# Side-chain swaps in a nanobody against a RelE/ParE family toxin

The target was a RelE/ParE family toxin from a type II toxin-antitoxin system of Pseudomonadota. Its binding site spanned several strands, a helix and neighbouring loops, mixing hydrophobic and charged side chains.

Target sequence: MIFIETPIFTEDVKELLSDEEYAEFQEYLADNPLAGDVIQQTGGLRKVRWSFQGKGKRGSVRIIYYYVTPASQIRLLLIYKKVFKMI

Starting nanobody (VHH) sequence: QLQLVESGGGLVQAGGSLRLSCTASGSSNYMGWFRQGPGKEREFVAVIKTSRGGNYYVDSVKGRFTISRDNAKNTLYLQMNSLKSEDTAVYYCAAGVNPGDNLNVYWGKGTRVTVSS

The two are predicted to dock like this:
């Protein structure tokens, strides 16, 4: 399985995940390339939630990606964390 | 709800250029362009992070298309150069807004680009 990062993803993943957390996510997604829900009308973009179990606690990210089946590639477009509601 | 209004589509000869615009009614975290060719599924073209960050293009348009944004006008642009017949499509502006748990994607109505050979 080959992972290809966009420049947006590369910059943001450094701010959101440790190297160990990112490696765990990559291993998970390599084993489960279809884990994300298909985003309708995007030609196959998927959104997956990844909760990380670090000691920093409370952490989950959303990853926008797509899986290129013929090439066994996962293209990681965006990563962001959940925004707390303002009530 | 975020409203997106595209403009700038038209008929252009191969090798020509067009600039698409998309004005947003409010803020978003990401903006981008998708396109849908005749008889094809909608496909990703380009994305920009609305804060500081970067952009990304699908390989078929890299080096020919430039995505940019005017923050003061809440307007997204797609400069399309060296147009080819395979670029013929309805181009959709998209915006990603993260209101909490999930990224919401908002779509414009689309603007038609026809590239004649």

Residues are numbered sequentially along each chain, not by an antibody scheme. All structures and changes in binding described here were computed, and none was measured. Each variant was made by swapping binder residues in the running best and was then compared with it.

## 1. G54T+N98I

Binder Gly54 grazed target Ile8, while Asn98 lay against target Tyr80 and hydrogen-bonded to the Lys81 backbone. Predicted affinity rose, and this variant became the running best. Thr54 nestled against target Pro7, Ile8 and Glu11, hydrogen-bonding to the last, and Ile98 retained only the Tyr80 contact. Filling space beside the helix may have helped, as may giving the aromatic ring a nonpolar neighbour.

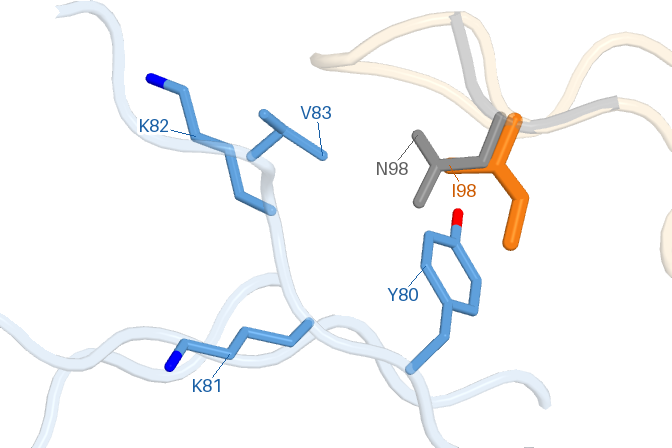
N98I near target Tyr80 and Lys81, with the old side chain gray, the new one orange and target residues blue. In every panel, a dashed line is a polar contact in that particular model; only those that persist from model to model count as bonds in the text.

## 2. K49Y+N102F

Binder Lys49 touched target Ile8 and formed a salt bridge with Asp12, and Asn102 hydrogen-bonded to target Lys47. The variant was predicted to bind far worse. It could not be placed reliably on the target, so loss of the salt bridge was only a plausible cause.

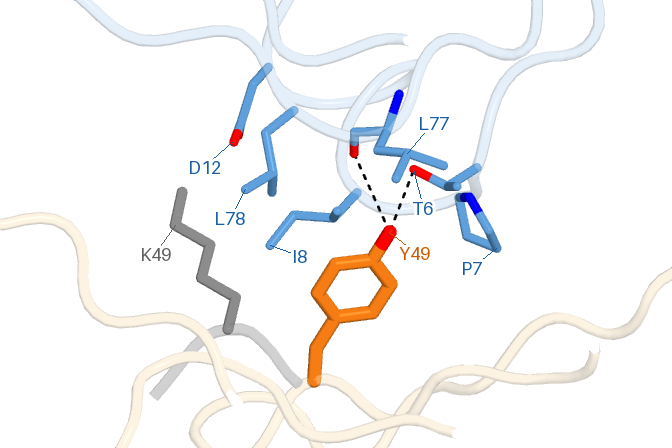
K49Y beside target Ile8 and Asp12.

## 3. N55T+G96L

Binder Asn55 brushed target Pro7 and Ile8, whereas Gly96 had no lasting contact. Predicted affinity was essentially unchanged, and neither swap was kept. Thr55 made the same light contacts, Leu96 just reached target Leu78, and binder Leu103 lost its backbone hydrogen bond to target Tyr80. Both swapped positions appeared peripheral.

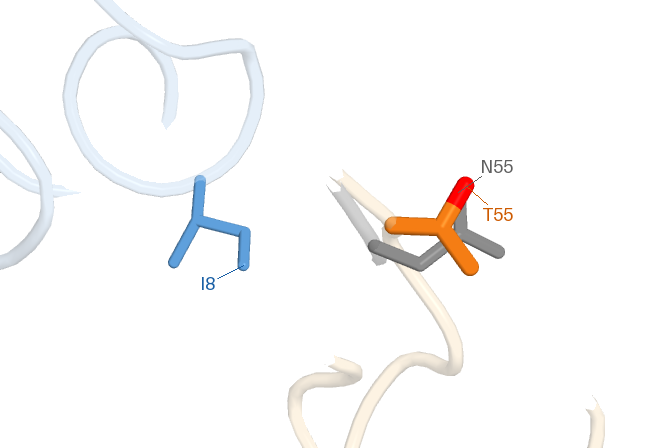
N55T next to target Ile8.

## 4. T50V+G96L

Neither Thr50 nor Gly96 of the binder touched the target consistently. Predicted affinity was higher, and both swaps were carried forward. Val50 made no regular contact, and Leu96 only skimmed target Leu78, so the contacts did not explain the gain. Comparison with variant 3 pointed toward Val50, although it was never tested alone.

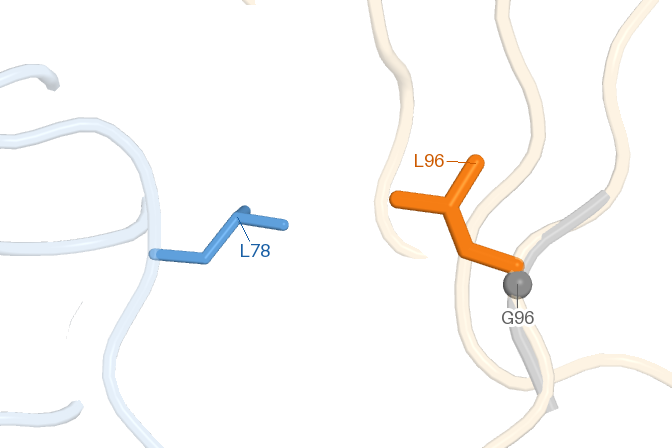
G96L next to target Leu78.

## 5. Y30R+G100N

Binder Tyr30 rested on target Leu78, and Gly100 lightly touched target Lys82 and Val83. Predicted affinity fell sharply. Yet Arg30 still met Leu78 and added a salt bridge to target Asp12, Asn100 kept the light contacts, and further interactions appeared elsewhere. The contacts left the fall unexplained, though losing an aromatic ring or a flexible glycine could have been costly.

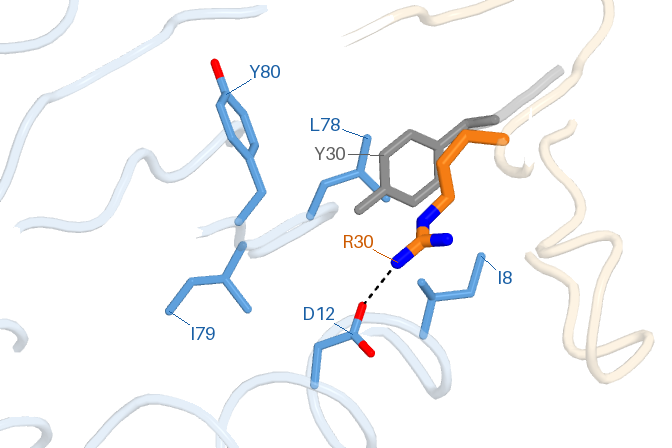
Y30R with target Asp12 and Leu78.

## 6. K49W+N55T

Binder Lys49 paired with target Asp12 and leaned on Ile8, while Asn55 grazed target Pro7 and Ile8. This variant was predicted to bind much worse. Trp49 touched Ile8 and Asp12 but offered no charge. Binder Thr54 also lost target Glu11, and binder Phe44 lost target Leu77. Since N55T had been tolerated in variant 3, the bulky, neutral tryptophan was the likelier cause.

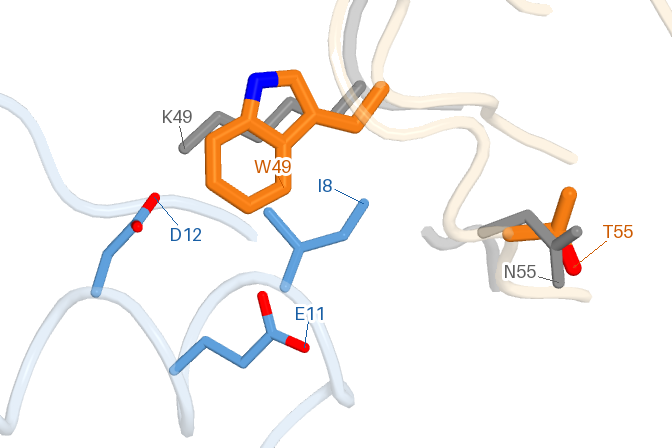
K49W+N55T near target Ile8, Glu11 and Asp12.

## 7. D101L+N102F

Binder Asp101 formed salt bridges with target Arg62 and Lys82, and Asn102 sat loosely by target Lys47, Arg49 and Tyr80. Predicted affinity was far lower. Leu101 scarcely reached Lys82, and Phe102 found no stable partner. Hydrophobic side chains probably suited this positively charged patch poorly.

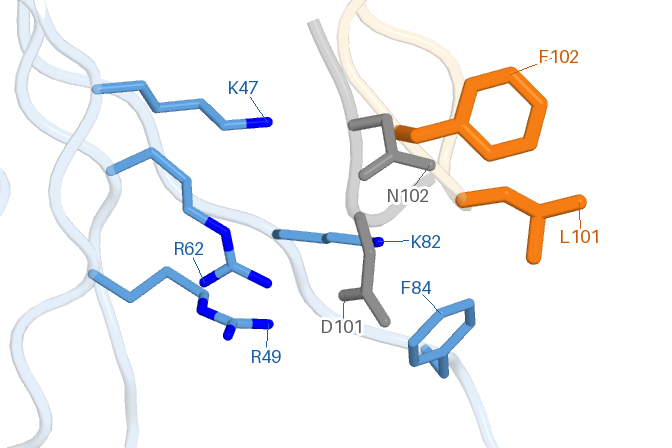
D101L+N102F among target Lys47, Arg49, Arg62 and Lys82.

## 8. Y56N+P99D

Binder Tyr56 covered target Thr6, Pro7 and Leu77 and hydrogen-bonded to Arg75, while Pro99 brushed target Val83. The variant was predicted to bind better and became the running best. Asn56 touched target Thr6 and Ile8, hydrogen-bonding to Thr6 and to the backbones of Ile8 and Leu77. Asp99 met target Lys85, although binder Asp101 lost its bridge to target Lys82. The new hydrogen bonds or the extra negative charge near a basic loop could have contributed.

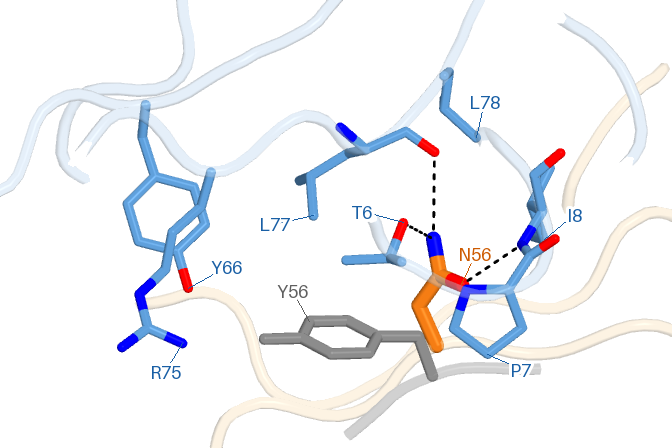
Y56N with target Thr6, Ile8, Arg75 and Leu77.

## 9. T54R+D101E

Binder Thr54 contacted target Pro7, Ile8 and Glu11. Asp101 bridged to target Arg62 and hydrogen-bonded through its backbone to Lys47. Predicted affinity held about level, and the running best stayed. Arg54 touched Ile8 and formed a salt bridge with Glu11, while Glu101 preserved the Arg62 bridge. Each swap seemed to do enough of its predecessor's job.

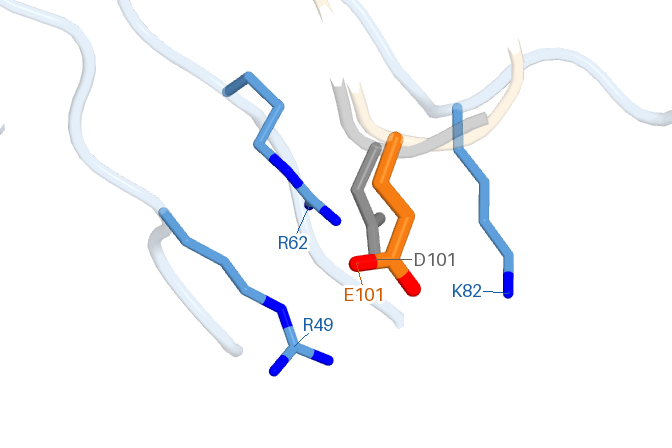
D101E facing target Arg49, Arg62 and Lys82.

## 10. N56K+D101G

Binder Asn56 hydrogen-bonded to target Thr6, Ile8 and Leu77, and Asp101 paired with target Arg62. Predicted affinity fell steeply, and no dependable model of the complex emerged. Lysine probably could not reproduce the short amide's hydrogen bonds, and glycine had no charge to offer Arg62.

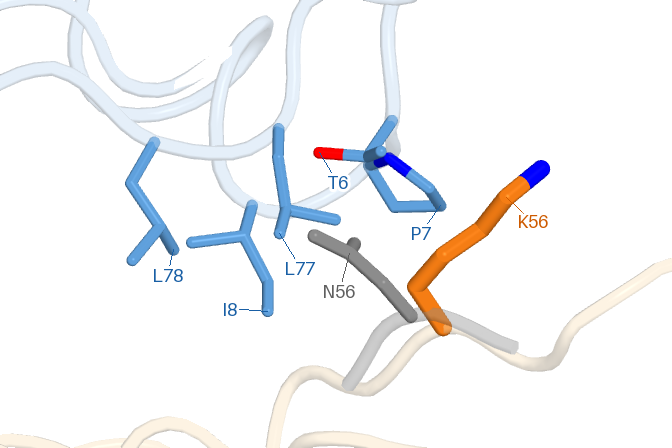
N56K near target Thr6, Ile8 and Leu77.

## 11. L96Y+D101Q

Binder Leu96 just reached target Leu78, while Asp101 engaged target Lys47 and Arg62. With these swaps, the nanobody was predicted to bind far worse. Its position on the target was uncertain. Glutamine resembles the tolerated glutamate but is neutral, which suggested that charge mattered, though crowding by Tyr96 was also possible.

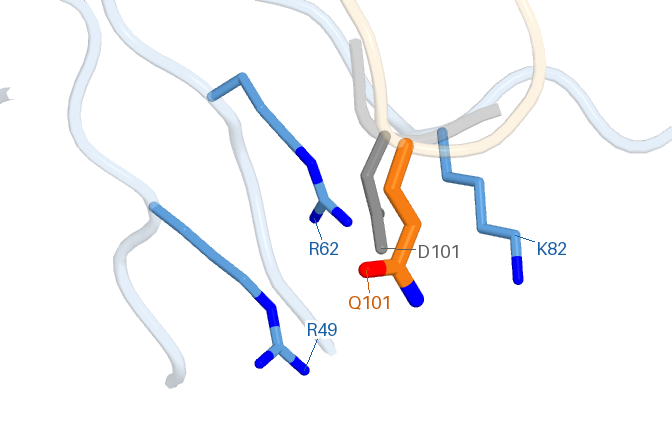
D101Q beside target Arg49, Arg62 and Lys82.

## 12. Y30F+D101T

Binder Tyr30 lay on target Leu78, and Asp101 held its salt bridge to target Arg62. Predicted affinity was much lower. Phe30 preserved the Leu78 contact, whereas Thr101 touched target Arg62 and Lys82 without pairing charges. Binder Asn56 also lost its hydrogen bonds to target Thr6 and Ile8. The missing carboxylate was a likely cause, but the tyrosine hydroxyl may have mattered too.

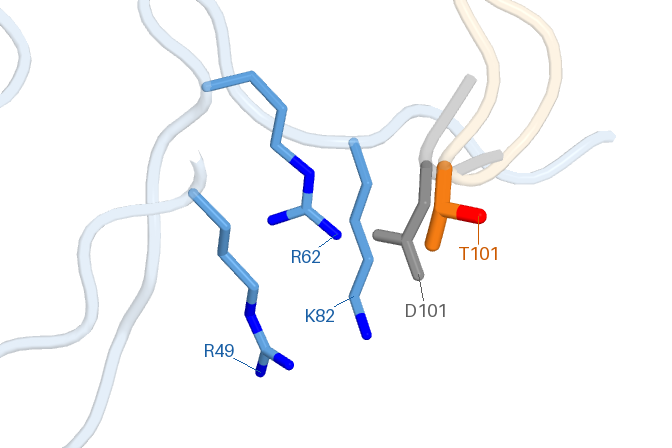
D101T with target Arg62 and Lys82.

## 13. G100Y+V105D

Binder Gly100 shared a backbone-to-backbone hydrogen bond with target Val83, and Val105 skimmed target Ile39. A large fall in predicted affinity followed, with no trustworthy arrangement to inspect. The loop may have needed glycine's backbone freedom, or aspartate may have been unwelcome beside the nonpolar Ile39.

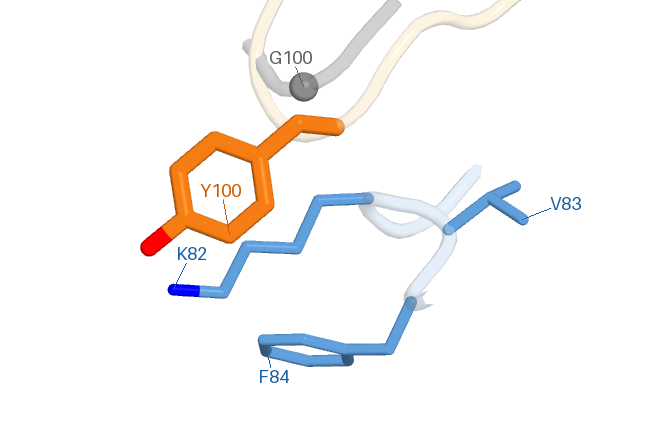
G100Y alongside target Lys82, Val83 and Phe84.

## 14. Y30A+I98F

Binder Tyr30 pressed against target Leu78, and Ile98 against target Tyr80 and Val83. The variant was predicted to bind much worse. Ala30 hardly reached Leu78, Phe98 kept Tyr80 but lost Val83, and binder Asn56 gave up two hydrogen bonds. Both swaps plausibly loosened the hydrophobic fit, one through size and the other through shape.

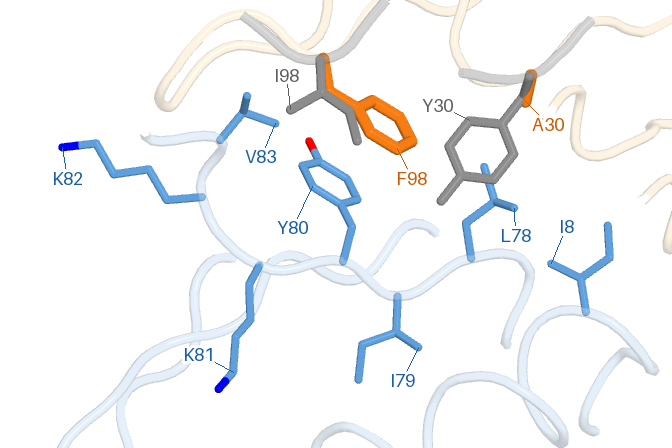
Y30A+I98F near target Leu78, Tyr80 and Val83.

## 15. Y30N+N56I

Binder Tyr30 covered target Leu78, while Asn56 bonded to target Thr6 and the Ile8 and Leu77 backbones. Predicted affinity was far lower, and the complex could not be modelled with confidence. A small polar residue facing leucine and a nonpolar one facing backbone groups may both have been mismatches.

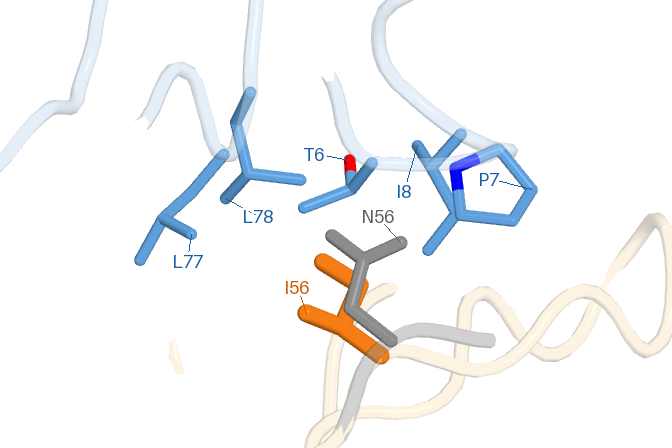
N56I beside target Thr6, Ile8 and Leu77.

## 16. N56W+D101Y

Binder Asn56 hydrogen-bonded to target Thr6, Ile8 and Leu77, and Asp101 paired with target Arg62. Predicted affinity fell. Trp56 lay on target Thr6 and Pro7 without hydrogen bonds. Tyr101 rested against target Arg62 and Lys82 and hydrogen-bonded to Ser60 and, through its backbone, to Tyr80. These contacts perhaps made up for part of what was lost.

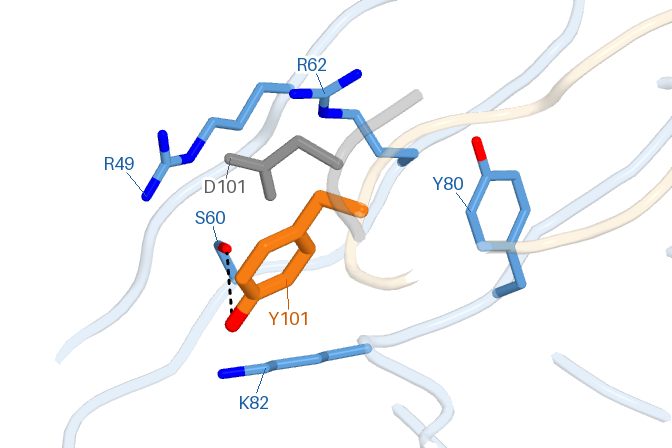
D101Y among target Ser60, Arg62, Tyr80 and Lys82.

## 17. K49Y+V105F

Binder Lys49 touched target Ile8 and bridged to Asp12, while Val105 grazed target Ile39. This pair was predicted to bind far worse. Tyr49 kept only Ile8, and binder Asn56 lost two hydrogen bonds. Phe105 settled against target Ile39 and Thr42, and binder Arg52 took up Asp12, but neither apparently compensated. As in variants 2 and 6, an aromatic ring seemed a poor substitute for lysine.

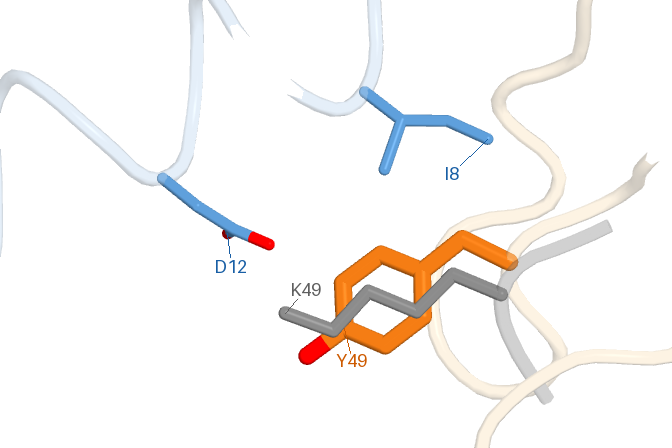
K49Y facing target Ile8 and Asp12.

## 18. N29D+N56Y

Binder Asn29 had no regular partner, while Asn56 bonded to target Thr6, Ile8 and Leu77. Predicted affinity stayed about the same, so the swaps were not adopted. Asp29 remained unengaged. Tyr56 covered target Thr6, Pro7 and Leu77 and hydrogen-bonded to Tyr66 and Arg75, apparently a fair exchange. This hinted that P99D had mattered in variant 8, although its contact with target Lys85 vanished here without evident cost.

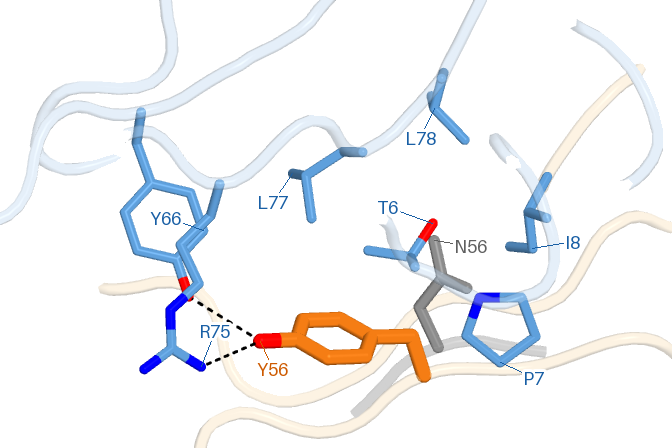
N56Y with target Thr6, Tyr66, Arg75 and Leu77.

## 19. Y30L+I98H

Binder Tyr30 sat on target Leu78, and Ile98 on target Tyr80 and Val83. Predicted affinity fell greatly. No reliable structure showed the new contacts, but leucine may have been unable to replace the broad ring, and histidine may have been too polar for its neighbours.

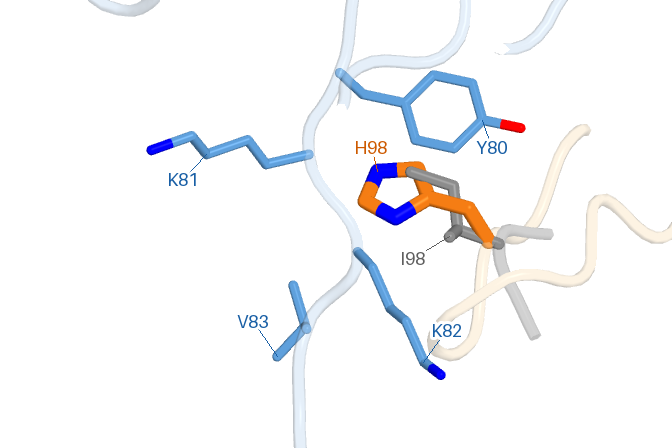
I98H near target Tyr80 and Val83.

## What the target wants from a binder

Variant 8 was the best overall. It carried T50V+G54T+Y56N+G96L+N98I+P99D, had a confidently modelled interface and was predicted to bind far better than the start.

Final sequence: QLQLVESGGGLVQAGGSLRLSCTASGSSNYMGWFRQGPGKEREFVAVIKVSRGTNNYVDSVKGRFTISRDNAKNTLYLQMNSLKSEDTAVYYCAALVIDGDNLNVYWGKGTRVTVSS

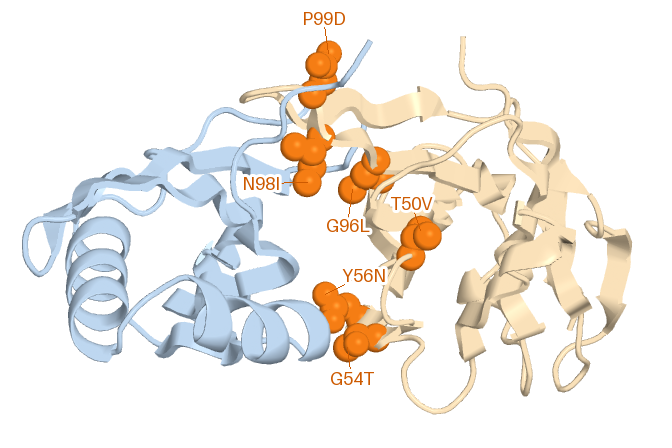
The final complex, with the target pale blue, the binder pale orange and side chains that differ from the start as orange spheres.

The predictions favored complementary charges at two binder positions: lysine at 49 for target Asp12, and aspartate or glutamate at 101 for target Arg62. They also favored binder Tyr30 on target Leu78, Ile98 on target Tyr80 and Val83, and Gly100 along the target's Val83 backbone. Binder position 54 suited threonine or arginine, both able to engage target Glu11, and position 56 suited a hydrogen-bonding asparagine or tyrosine. Binder Phe34, Arg42, Arg52, Asp59, Leu103 and Trp107 also lined the interface but were never varied.

The predictions argued against aromatic residues at binder position 49, neutral ones at 101, lysine or hydrophobic ones at 56, and any tested replacement of Tyr30 or Gly100. Because swaps came in pairs, these preferences remained inferences, firmest where several variants agreed.